A tryptophan on a beta strand near the end of the chain is the most distinctive residue of this site on the target, a phenylacetic acid degradation protein from Pseudomonadota. The binder is an 87-residue minibinder. All structures and outcomes here are computed predictions, and none comes from an experiment.

Target sequence: MGPGAVLRGDFGRIVMERESNLQDNCVVHTGPDHDTVMEEHAHIGHGAVLHYCRIGRDALVGMNAVVMDDAVIGERTIVAAMSFVRIGAQIPAGVLVTGAPARVVRELTEADLAGKRLGTRLYVELARRCLAGLEPVAPLPAVEAGRRRTHWEVLVRPAPDRQIP

Starting design: SNMEIKVNHEGADRVIIEFHKDGTVTITIEYEDGKTVTVTIIPDDENNEITVVVSDAEGDPPTITVRFNGKEFTIEIDPDGTVTKTH

Co-folded model of the target and the binder:
């Protein structure tokens, strides 16, 4: 969990399963009778907003995407950056969704998933070298080192003032 | 009352943060070897203070930062379960 990420709860649980990753400036909110869940290996990109939802195993939520109440993101699915996933949306496993409102664009292949993992690692390496000029780096191994230090920020708020009995 | 929590942990298998109706927050960190750390944070809105209760401290000690009503508390838990709260 990166700097500036904000976790908020209103009588609920936030669950981060093994190796889930919550990047900088994310807002994660949970509420009454809800768990907001990031399942194993879920990756939540910078600035994303998660609201009372479930992010499936190995799913990727792109930068600044918004996932609303009761939405379920299927395993291995990619929510493109800046997408808006509507309240209650049940997104299938293994698809690409994009837009506001988000729509399924296509199914992901194993090649797409492998390229995503490799591209993510290559992108990190390129970011470290951007100041010296762009230079493509040879593909890294598909598997990163298993464990990584994680920082989580949790923000707790009282129940909303406008709660209706 | 607003309570913002940061938890820094290494090697955790699962982190569960539960926000209770009475305003308390329970943080459970589960490790692969079956060890746990359980921390309960109890707000005192009247005095803008928090009380920290550790009920398990078998795992690696976490560092927890709590912001509550504009005040920031750093909570360090020693391997023997001793809690240091600094403001």
């Amino acid at each position: 969990m990166g700097p500036g990420a904000v976790l908020r709860g209103d009588f609920g649980r936030i669950v981060m399963e093994r190796e889930s990753n919550l990047q900088d400036n994310c807002v994660v909110h949970t509420g009454p009778d809800h768990d907001t869940v990031m399942e194993e290996h879920a990756h939540i990109g910078h600035g994303a907003v998660l609201h009372y939802c479930r992010i499936g195993r190995d799913a990727l939520v792109g930068m600044n995407a918004v996932v609303m109440d009761d939405a379920v993101i299927g395993e291995r699915t990619i929510v493109a950056a800046m997408s808006f996933v509507r309240i209650g949306a049940q997104i299938p496993a293994g698809v690409l969704v994009t837009g506001a409102p988000a729509r399924v664009v296509r199914e992901l292949t194993e090649a797409d998933l492998a390229g995503k993992r490799l591209g993510t690692r290559l992108y990190v390496e390129l970011a470290r070298r951007c100041l010296a000029g762009l230079e493509p780096v040879a593909p890294l191994p598909a598997v990163e080192a298993g464990r990584r230090r994680t920082h989580w920020e949790v923000l707790v708020r009282p129940a909303p003032d406008r709660q209706i009995p | 009352s607003n309570m913002e929590i940061k938890v820094n942990h290494e090697g955790a298998d699962r982190v569960i943060i539960e926000f209770h109706k009475d305003g308390t927050v329970t943080i459970t960190i589960e490790y692969e070897d079956g060890k746990t750390v359980t921390v309960t944070i109890i707000p005192d809105d009247e005095n803008n203070e928090i009380t920290v209760v550790v009920s398990d401290a078998e795992g690696d000690p976490p560092t927890i930062t709590v912001r509550f009503n504009g005040k920031e508390f750093t909570i360090e838990i020693d391997p023997d379960g001793t809690v240091t709260k600094t403001h």

At the start, the binder's second strand pairs through backbone hydrogen bonds with the target strand running from G12 toward R18. The binder's H9 and V15 rest against the tryptophan, target W152. Each round makes one or two changes to the running best, initially this starting design.

Round 1 changes K to Y at position 6, on the first strand, and E to A at position 32, in a loop. The lysine grazes target V154, and the glutamate grazes target R18. In silico, the variant is about level with the running best and is set aside. The tyrosine only brushes target A5, E153 and V154, while the alanine has no lasting contact, so little seems to be gained or lost.

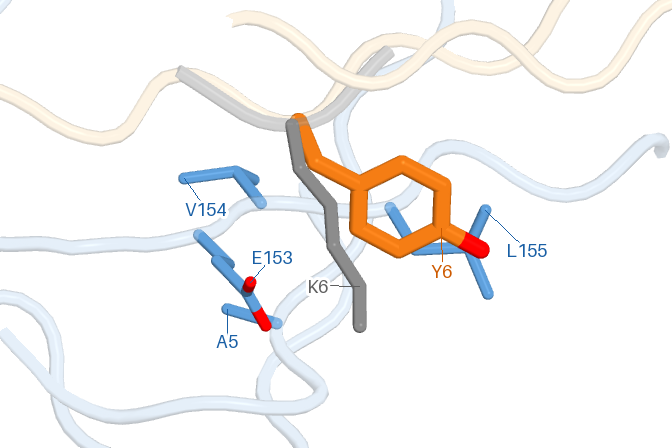
K to Y at position 6 near target A5, E153, V154 and L155, with the old side chain gray, the new one orange and the target blue. Each close-up shows one of several predicted models, with close polar atoms joined by dashes; the discussion ignores those that don't recur across predictions.

Round 2 changes S to D at position 1, which makes no steady contact, and D to G at position 13, which lies against target R18 and shares a backbone hydrogen bond with it. The result is a tie, so the running best stays. Glycine keeps only light contacts, but the pose shifts and binder E32 forms a salt bridge with target R18, perhaps compensating.

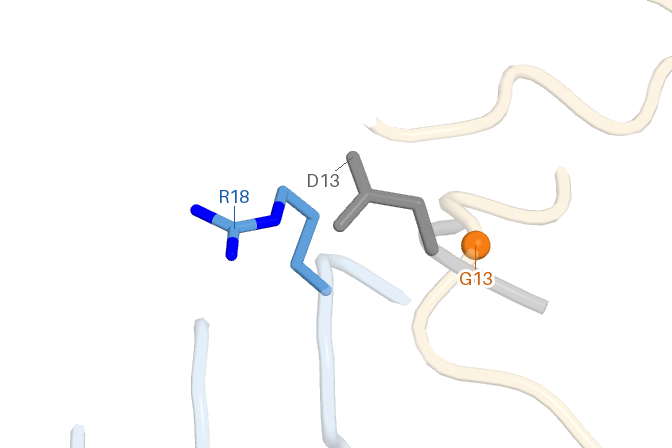
D to G at position 13, beside target R18.

Round 3 changes N to G at position 2, a loop residue with no regular hold on the target. Performance in silico is essentially unchanged, and the change is dropped. Glycine makes no stable contact either, which probably explains the indifference.

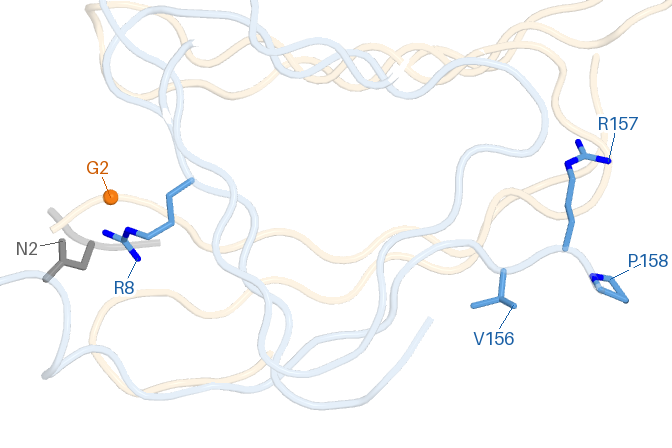
N to G at position 2, with target R8, V156, R157 and P158.

Round 4 changes E to N at position 4, where the first-strand glutamate has no steady partner on the target. This variant also draws level and is not kept. The pose moves and binder R14 settles against target V15, but the asparagine merely skims target E153.

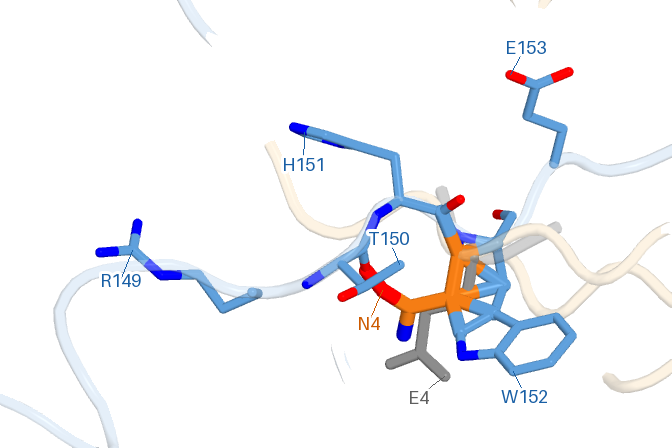
E to N at position 4, with target R149 through E153.

Round 5 changes V to M at position 15 and F to W at position 73. The valine sits against target W152 and bonds to the backbone of target M16, while the phenylalanine, on the seventh strand, has no steady target contact. The pair outperforms the running best in silico by a wide margin, and both changes carry forward.

Methionine keeps the valine's contacts. In the shifted pose, binder V7 also meets target W152 and binder A12 makes a backbone bond with target E19, while binder D13 loses its bond to target R18. A long, flexible side chain may fit the tryptophan's flat ring better. The new W73 stays off the target, but an indirect contribution cannot be excluded.

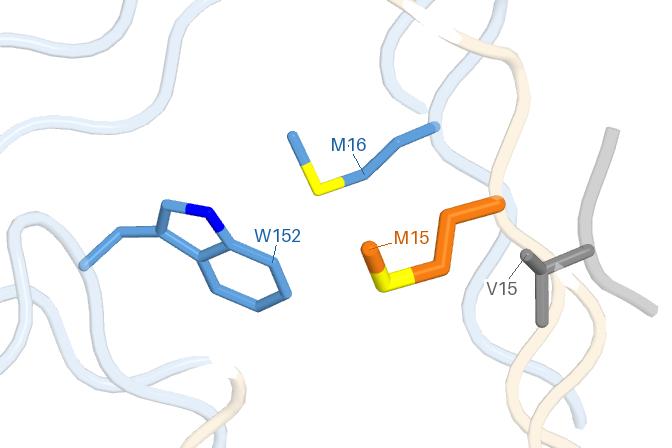
V to M at position 15, with target M16 and W152.

Round 6 changes M to L at position 15, replacing the methionine that lies on target W152. The variant underperforms heavily in silico. Leucine still reaches the tryptophan and also presses on target M16, but the pose shifts, and the contacts recently gained by binder V7 and A12 disappear. Being hydrophobic is evidently not enough here, and a branched side chain may fit less well than an unbranched one.

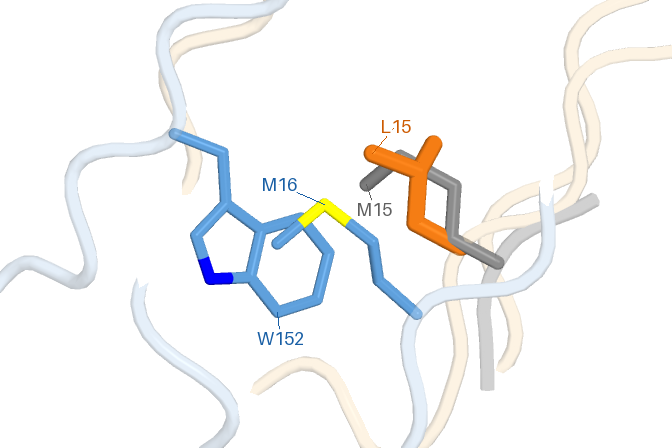
M to L at position 15, with target M16 and W152.

Round 7 changes S to T at position 1, which now grazes target R157 and P158, and M to F at position 15, again replacing the partner of target W152. In silico, the pair underperforms the running best by far. Threonine makes no steady contact, and phenylalanine leans on target M16 instead of the tryptophan. A rigid ring may be the wrong shape for this spot, though the two changes are not separated.

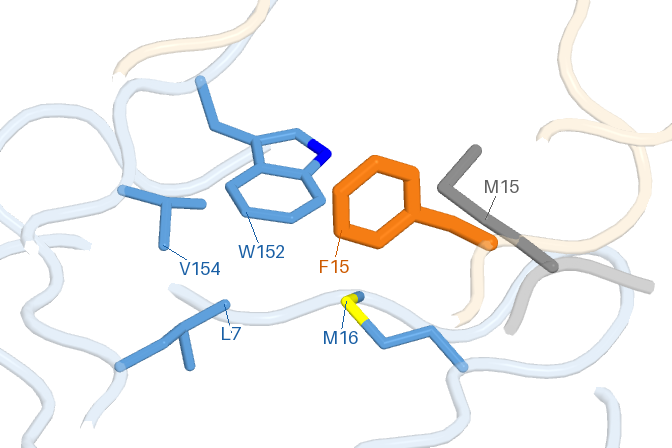
M to F at position 15, with target L7, M16, W152 and V154.

Round 8 changes R to Y at position 14, where the second-strand arginine lies along target E17 and forms a salt bridge with it. The design underperforms sharply in silico. No reliable pose emerges, so its contacts cannot be read. Losing the positive charge opposite the glutamate is a plausible cause.

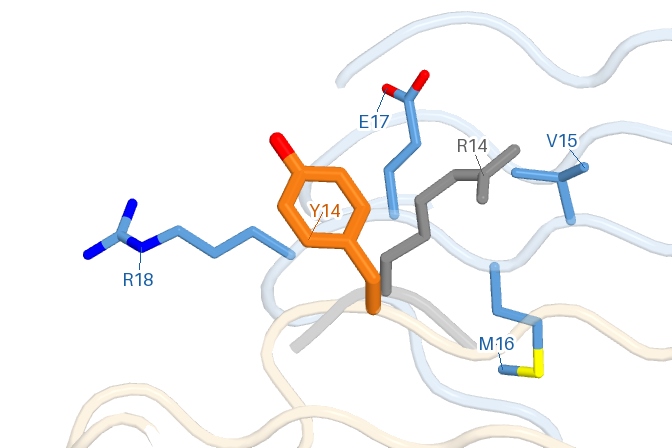
R to Y at position 14, with target V15, M16, E17 and R18.

Round 9 changes F to H at position 19. The phenylalanine nestles against target I14, T30 and V156, and its backbone bonds to target G12. This variant greatly underperforms in silico, and its placement on the target is also too uncertain to interpret. Histidine is smaller and more polar, so it probably makes a poor filling for this largely hydrophobic patch.

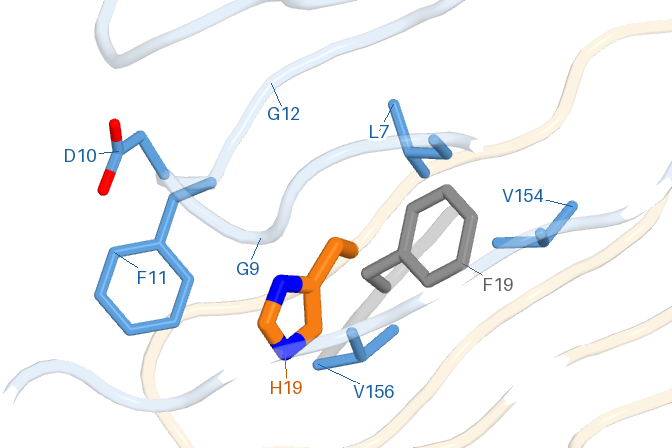
F to H at position 19, with target L7, G9 through G12, V154 and V156.

Round 10 changes K to E at position 21 and E to D at position 32, both in loops. The lysine rests on target F11, and the glutamate lies against target R18, close to the like charge of target E19. The variant roughly matches the running best and is not adopted. E21 still rests on target F11, and D32 forms a salt bridge with target R18, but binder K6 loses its bridge to target E153. The gains and losses may cancel.

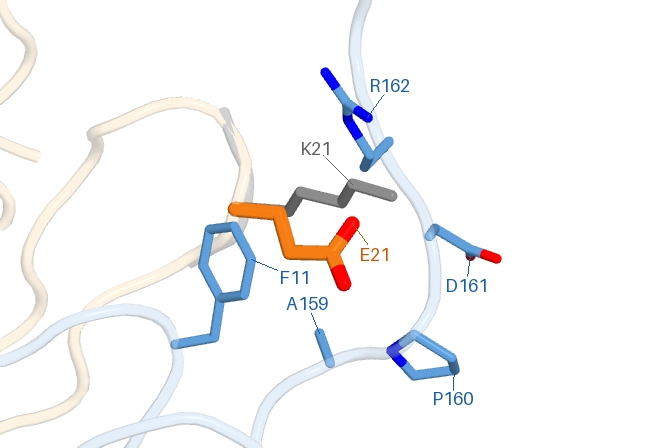
K to E at position 21, with target F11 and A159 through R162.

Round 11 changes I to V at position 16, which contacts target V15, and E to R at position 18, which contacts target R13. Together they underperform in silico by a large margin. Valine keeps its neighbor and also reaches target R13, while the new arginine puts a positive charge beside that same target arginine. Repulsion is the likeliest explanation, although neither change is tried alone.

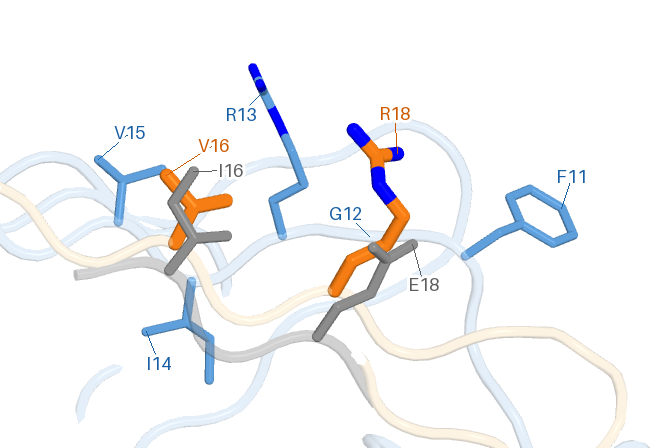
I to V at position 16 and E to R at position 18, with target F11 through V15.

Round 12 changes R to H at position 14, the salt-bridge partner of target E17, and H to L at position 20, which only brushes target F11. The variant falls far short, underperforming in silico. Histidine touches target E17 without a salt bridge, and leucine stays marginal. As with tyrosine at position 14, the missing charge may be responsible, though the leucine could contribute.

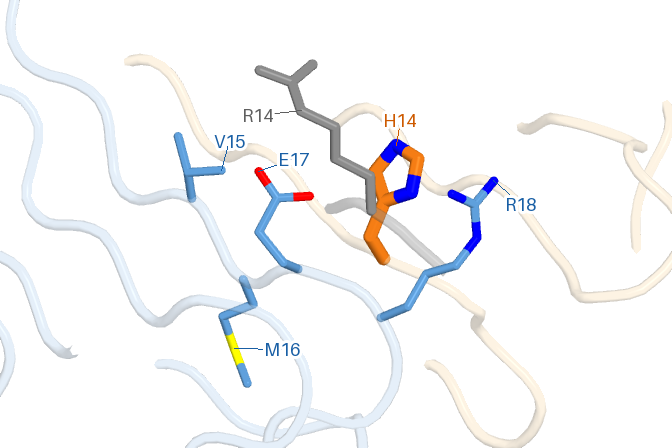
R to H at position 14, with target V15, M16, E17 and R18.

Round 13 changes E to M at position 72, a seventh-strand residue with no steady target contact. In silico, it underperforms severely. Methionine stays off the target too, yet binder E4, I5 and K6 lose contacts with target L155, V156 and E153. The contacts do not explain how this distant change acts.

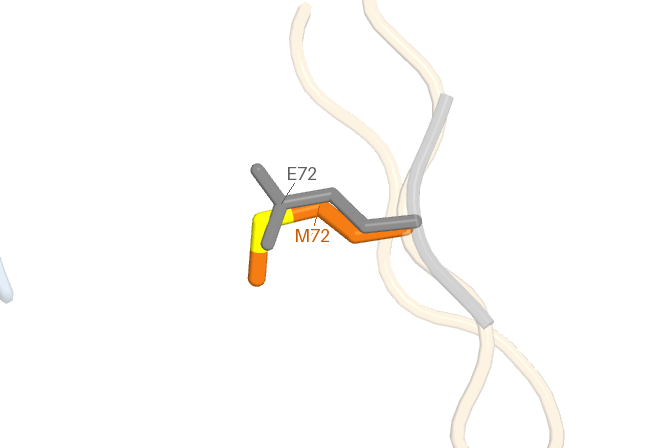
E to M at position 72, with no target residue close enough to draw.

Round 14 changes K to I at position 21, where the lysine rests on target F11. The design underperforms the running best substantially in silico. Isoleucine keeps that contact, but the pose shifts and binder I5, K6 and V7 lose interactions. Since glutamate was tolerated in round 10, this loop may prefer a flexible, polar residue to a branched, greasy one, with the sign of the charge mattering less.

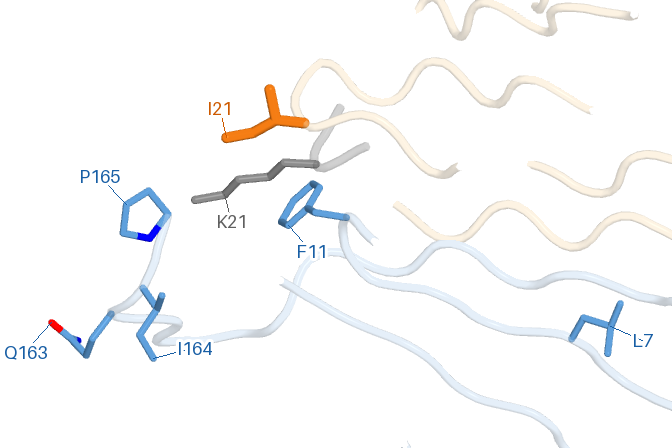
K to I at position 21, with target L7, F11, Q163, I164 and P165.

Round 15 changes N to H at position 2 and H to Y at position 20. The old residues lightly touch target P158 and F11, respectively. The combination underperforms markedly in silico. H2 gains a hydrogen bond to target R8 and Y20 stays peripheral, while binder E4, I5 and K6 lose contacts in a shifted pose. The new bond seems not to repay that disturbance, which cannot be assigned to either change.

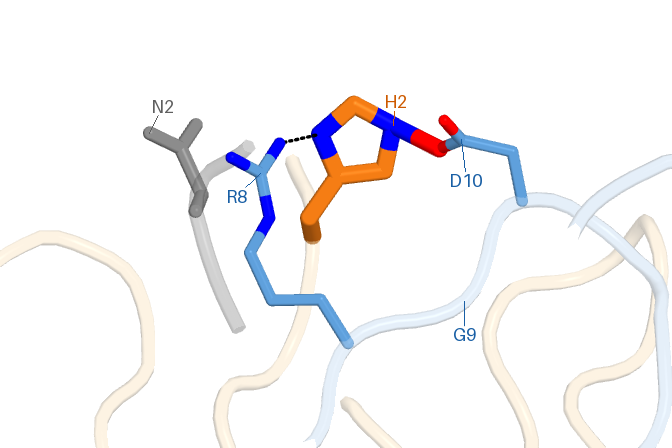
N to H at position 2, with target R8, G9 and D10.

Round 16 changes R to Y at position 14, opposite target E17, and I to F at position 17. The isoleucine lies against target W152 and V154 and bonds to the backbone of target I14. In silico, this pair underperforms by a long way. Tyrosine touches target E17 without a salt bridge, and phenylalanine leaves the tryptophan for target L7, V154 and V156. The tyrosine alone was already costly, so the ring's own effect is unclear.

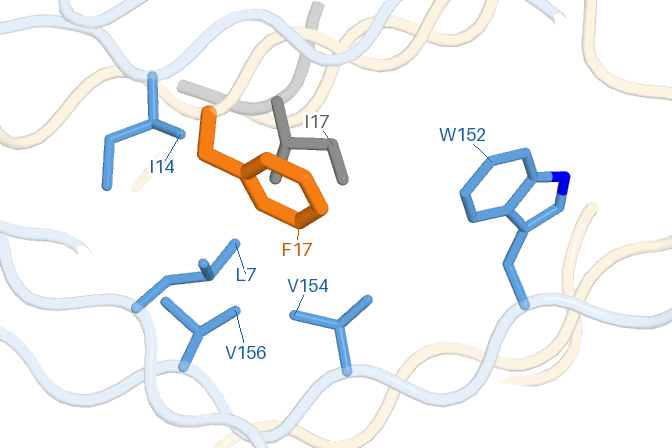
I to F at position 17, with target L7, I14, W152, V154 and V156.

Round 17 changes K to Y at position 21, on target F11, and T to Q at position 63, a sixth-strand residue without steady target contact. The variant underperforms badly in silico. Tyrosine only skims target D10, F11 and P32, glutamine stays clear, and binder K6 and V7 again lose contacts. This fits a preference for a flexible, charged residue at 21, although the glutamine may share the blame.

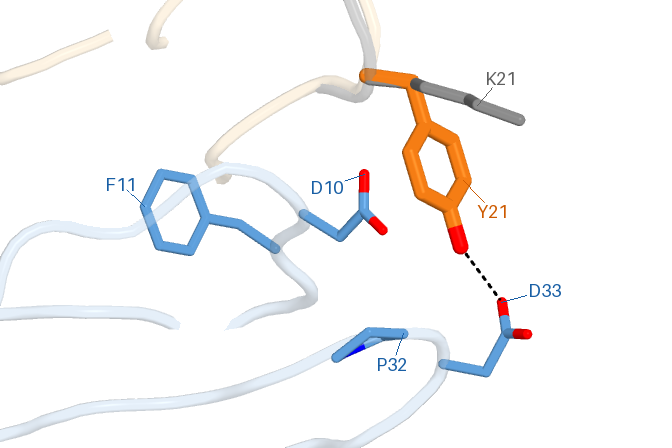
K to Y at position 21, with target D10, F11, P32 and D33.

Round 18 changes N to T at position 8, where the first-strand asparagine grazes target T150. This single change strongly outperforms the running best in silico and is kept. Threonine itself only brushes target H151, W152 and E153, but its neighbors, binder V7 and H9, gain backbone hydrogen bonds to target V154 and W152. Threonine favors strand geometry more than asparagine does, so it probably helps the two strands pair. The side-chain contact of binder V7 with the tryptophan and the bond from binder A12 to target E19 both vanish, suggesting that neither is essential.

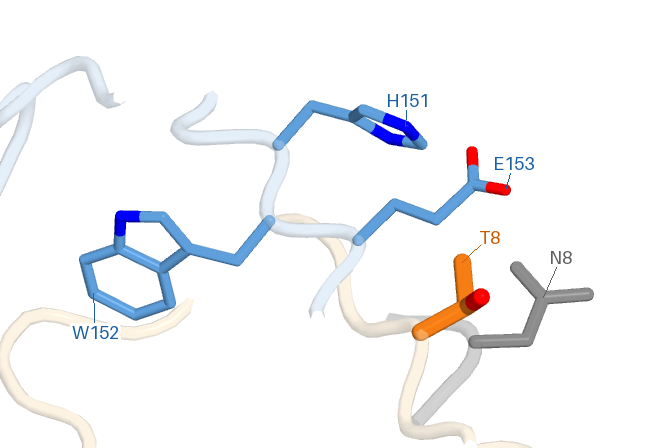
N to T at position 8, with target H151, W152 and E153.

The round 18 design is the best overall. It carries N to T at position 8, V to M at position 15 and F to W at position 73, and it far outperforms the starting design in silico, with a confidently predicted interface.

Final design: SNMEIKVTHEGADRMIIEFHKDGTVTITIEYEDGKTVTVTIIPDDENNEITVVVSDAEGDPPTITVRFNGKEWTIEIDPDGTVTKTH

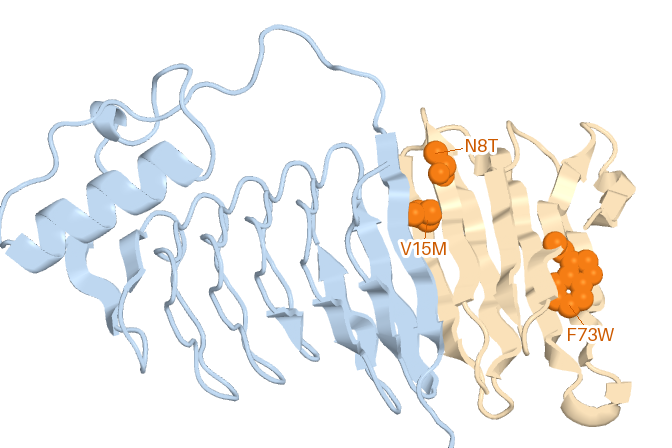
The whole final complex, with the target pale blue, the binder pale orange and the side chains that differ from the start as orange spheres.

For this target, the predictions favor a binder that pairs with two target strands at once. Binder positions 13, 15, 17 and 19 make backbone bonds along target R18 to F11, while positions 5, 7, 9 and 11 do so along target V156 to T150. A strand-favoring threonine at position 8 appears to support the latter pairing.

Among the binder's side chains, the predictions favor flexible methionine at 15 against target W152, hydrophobic phenylalanine at 19 against target I14, T30 and V156, and positive arginine at 14 opposite target E17. Lysine, or perhaps glutamate, suits position 21 beside target F11. Acidic residues at 4, 10 and 13 also form salt bridges with target R157, R149 and R18, though their individual worth is not established.

The predictions argue against leucine and probably phenylalanine at 15, histidine at 19, loss of the charge at 14, and isoleucine or probably tyrosine at 21. A positive charge at 18, facing target R13, is also suspect. Even positions off the interface deserve care, since methionine at 72 is predicted to be costly without any steady contact with the target.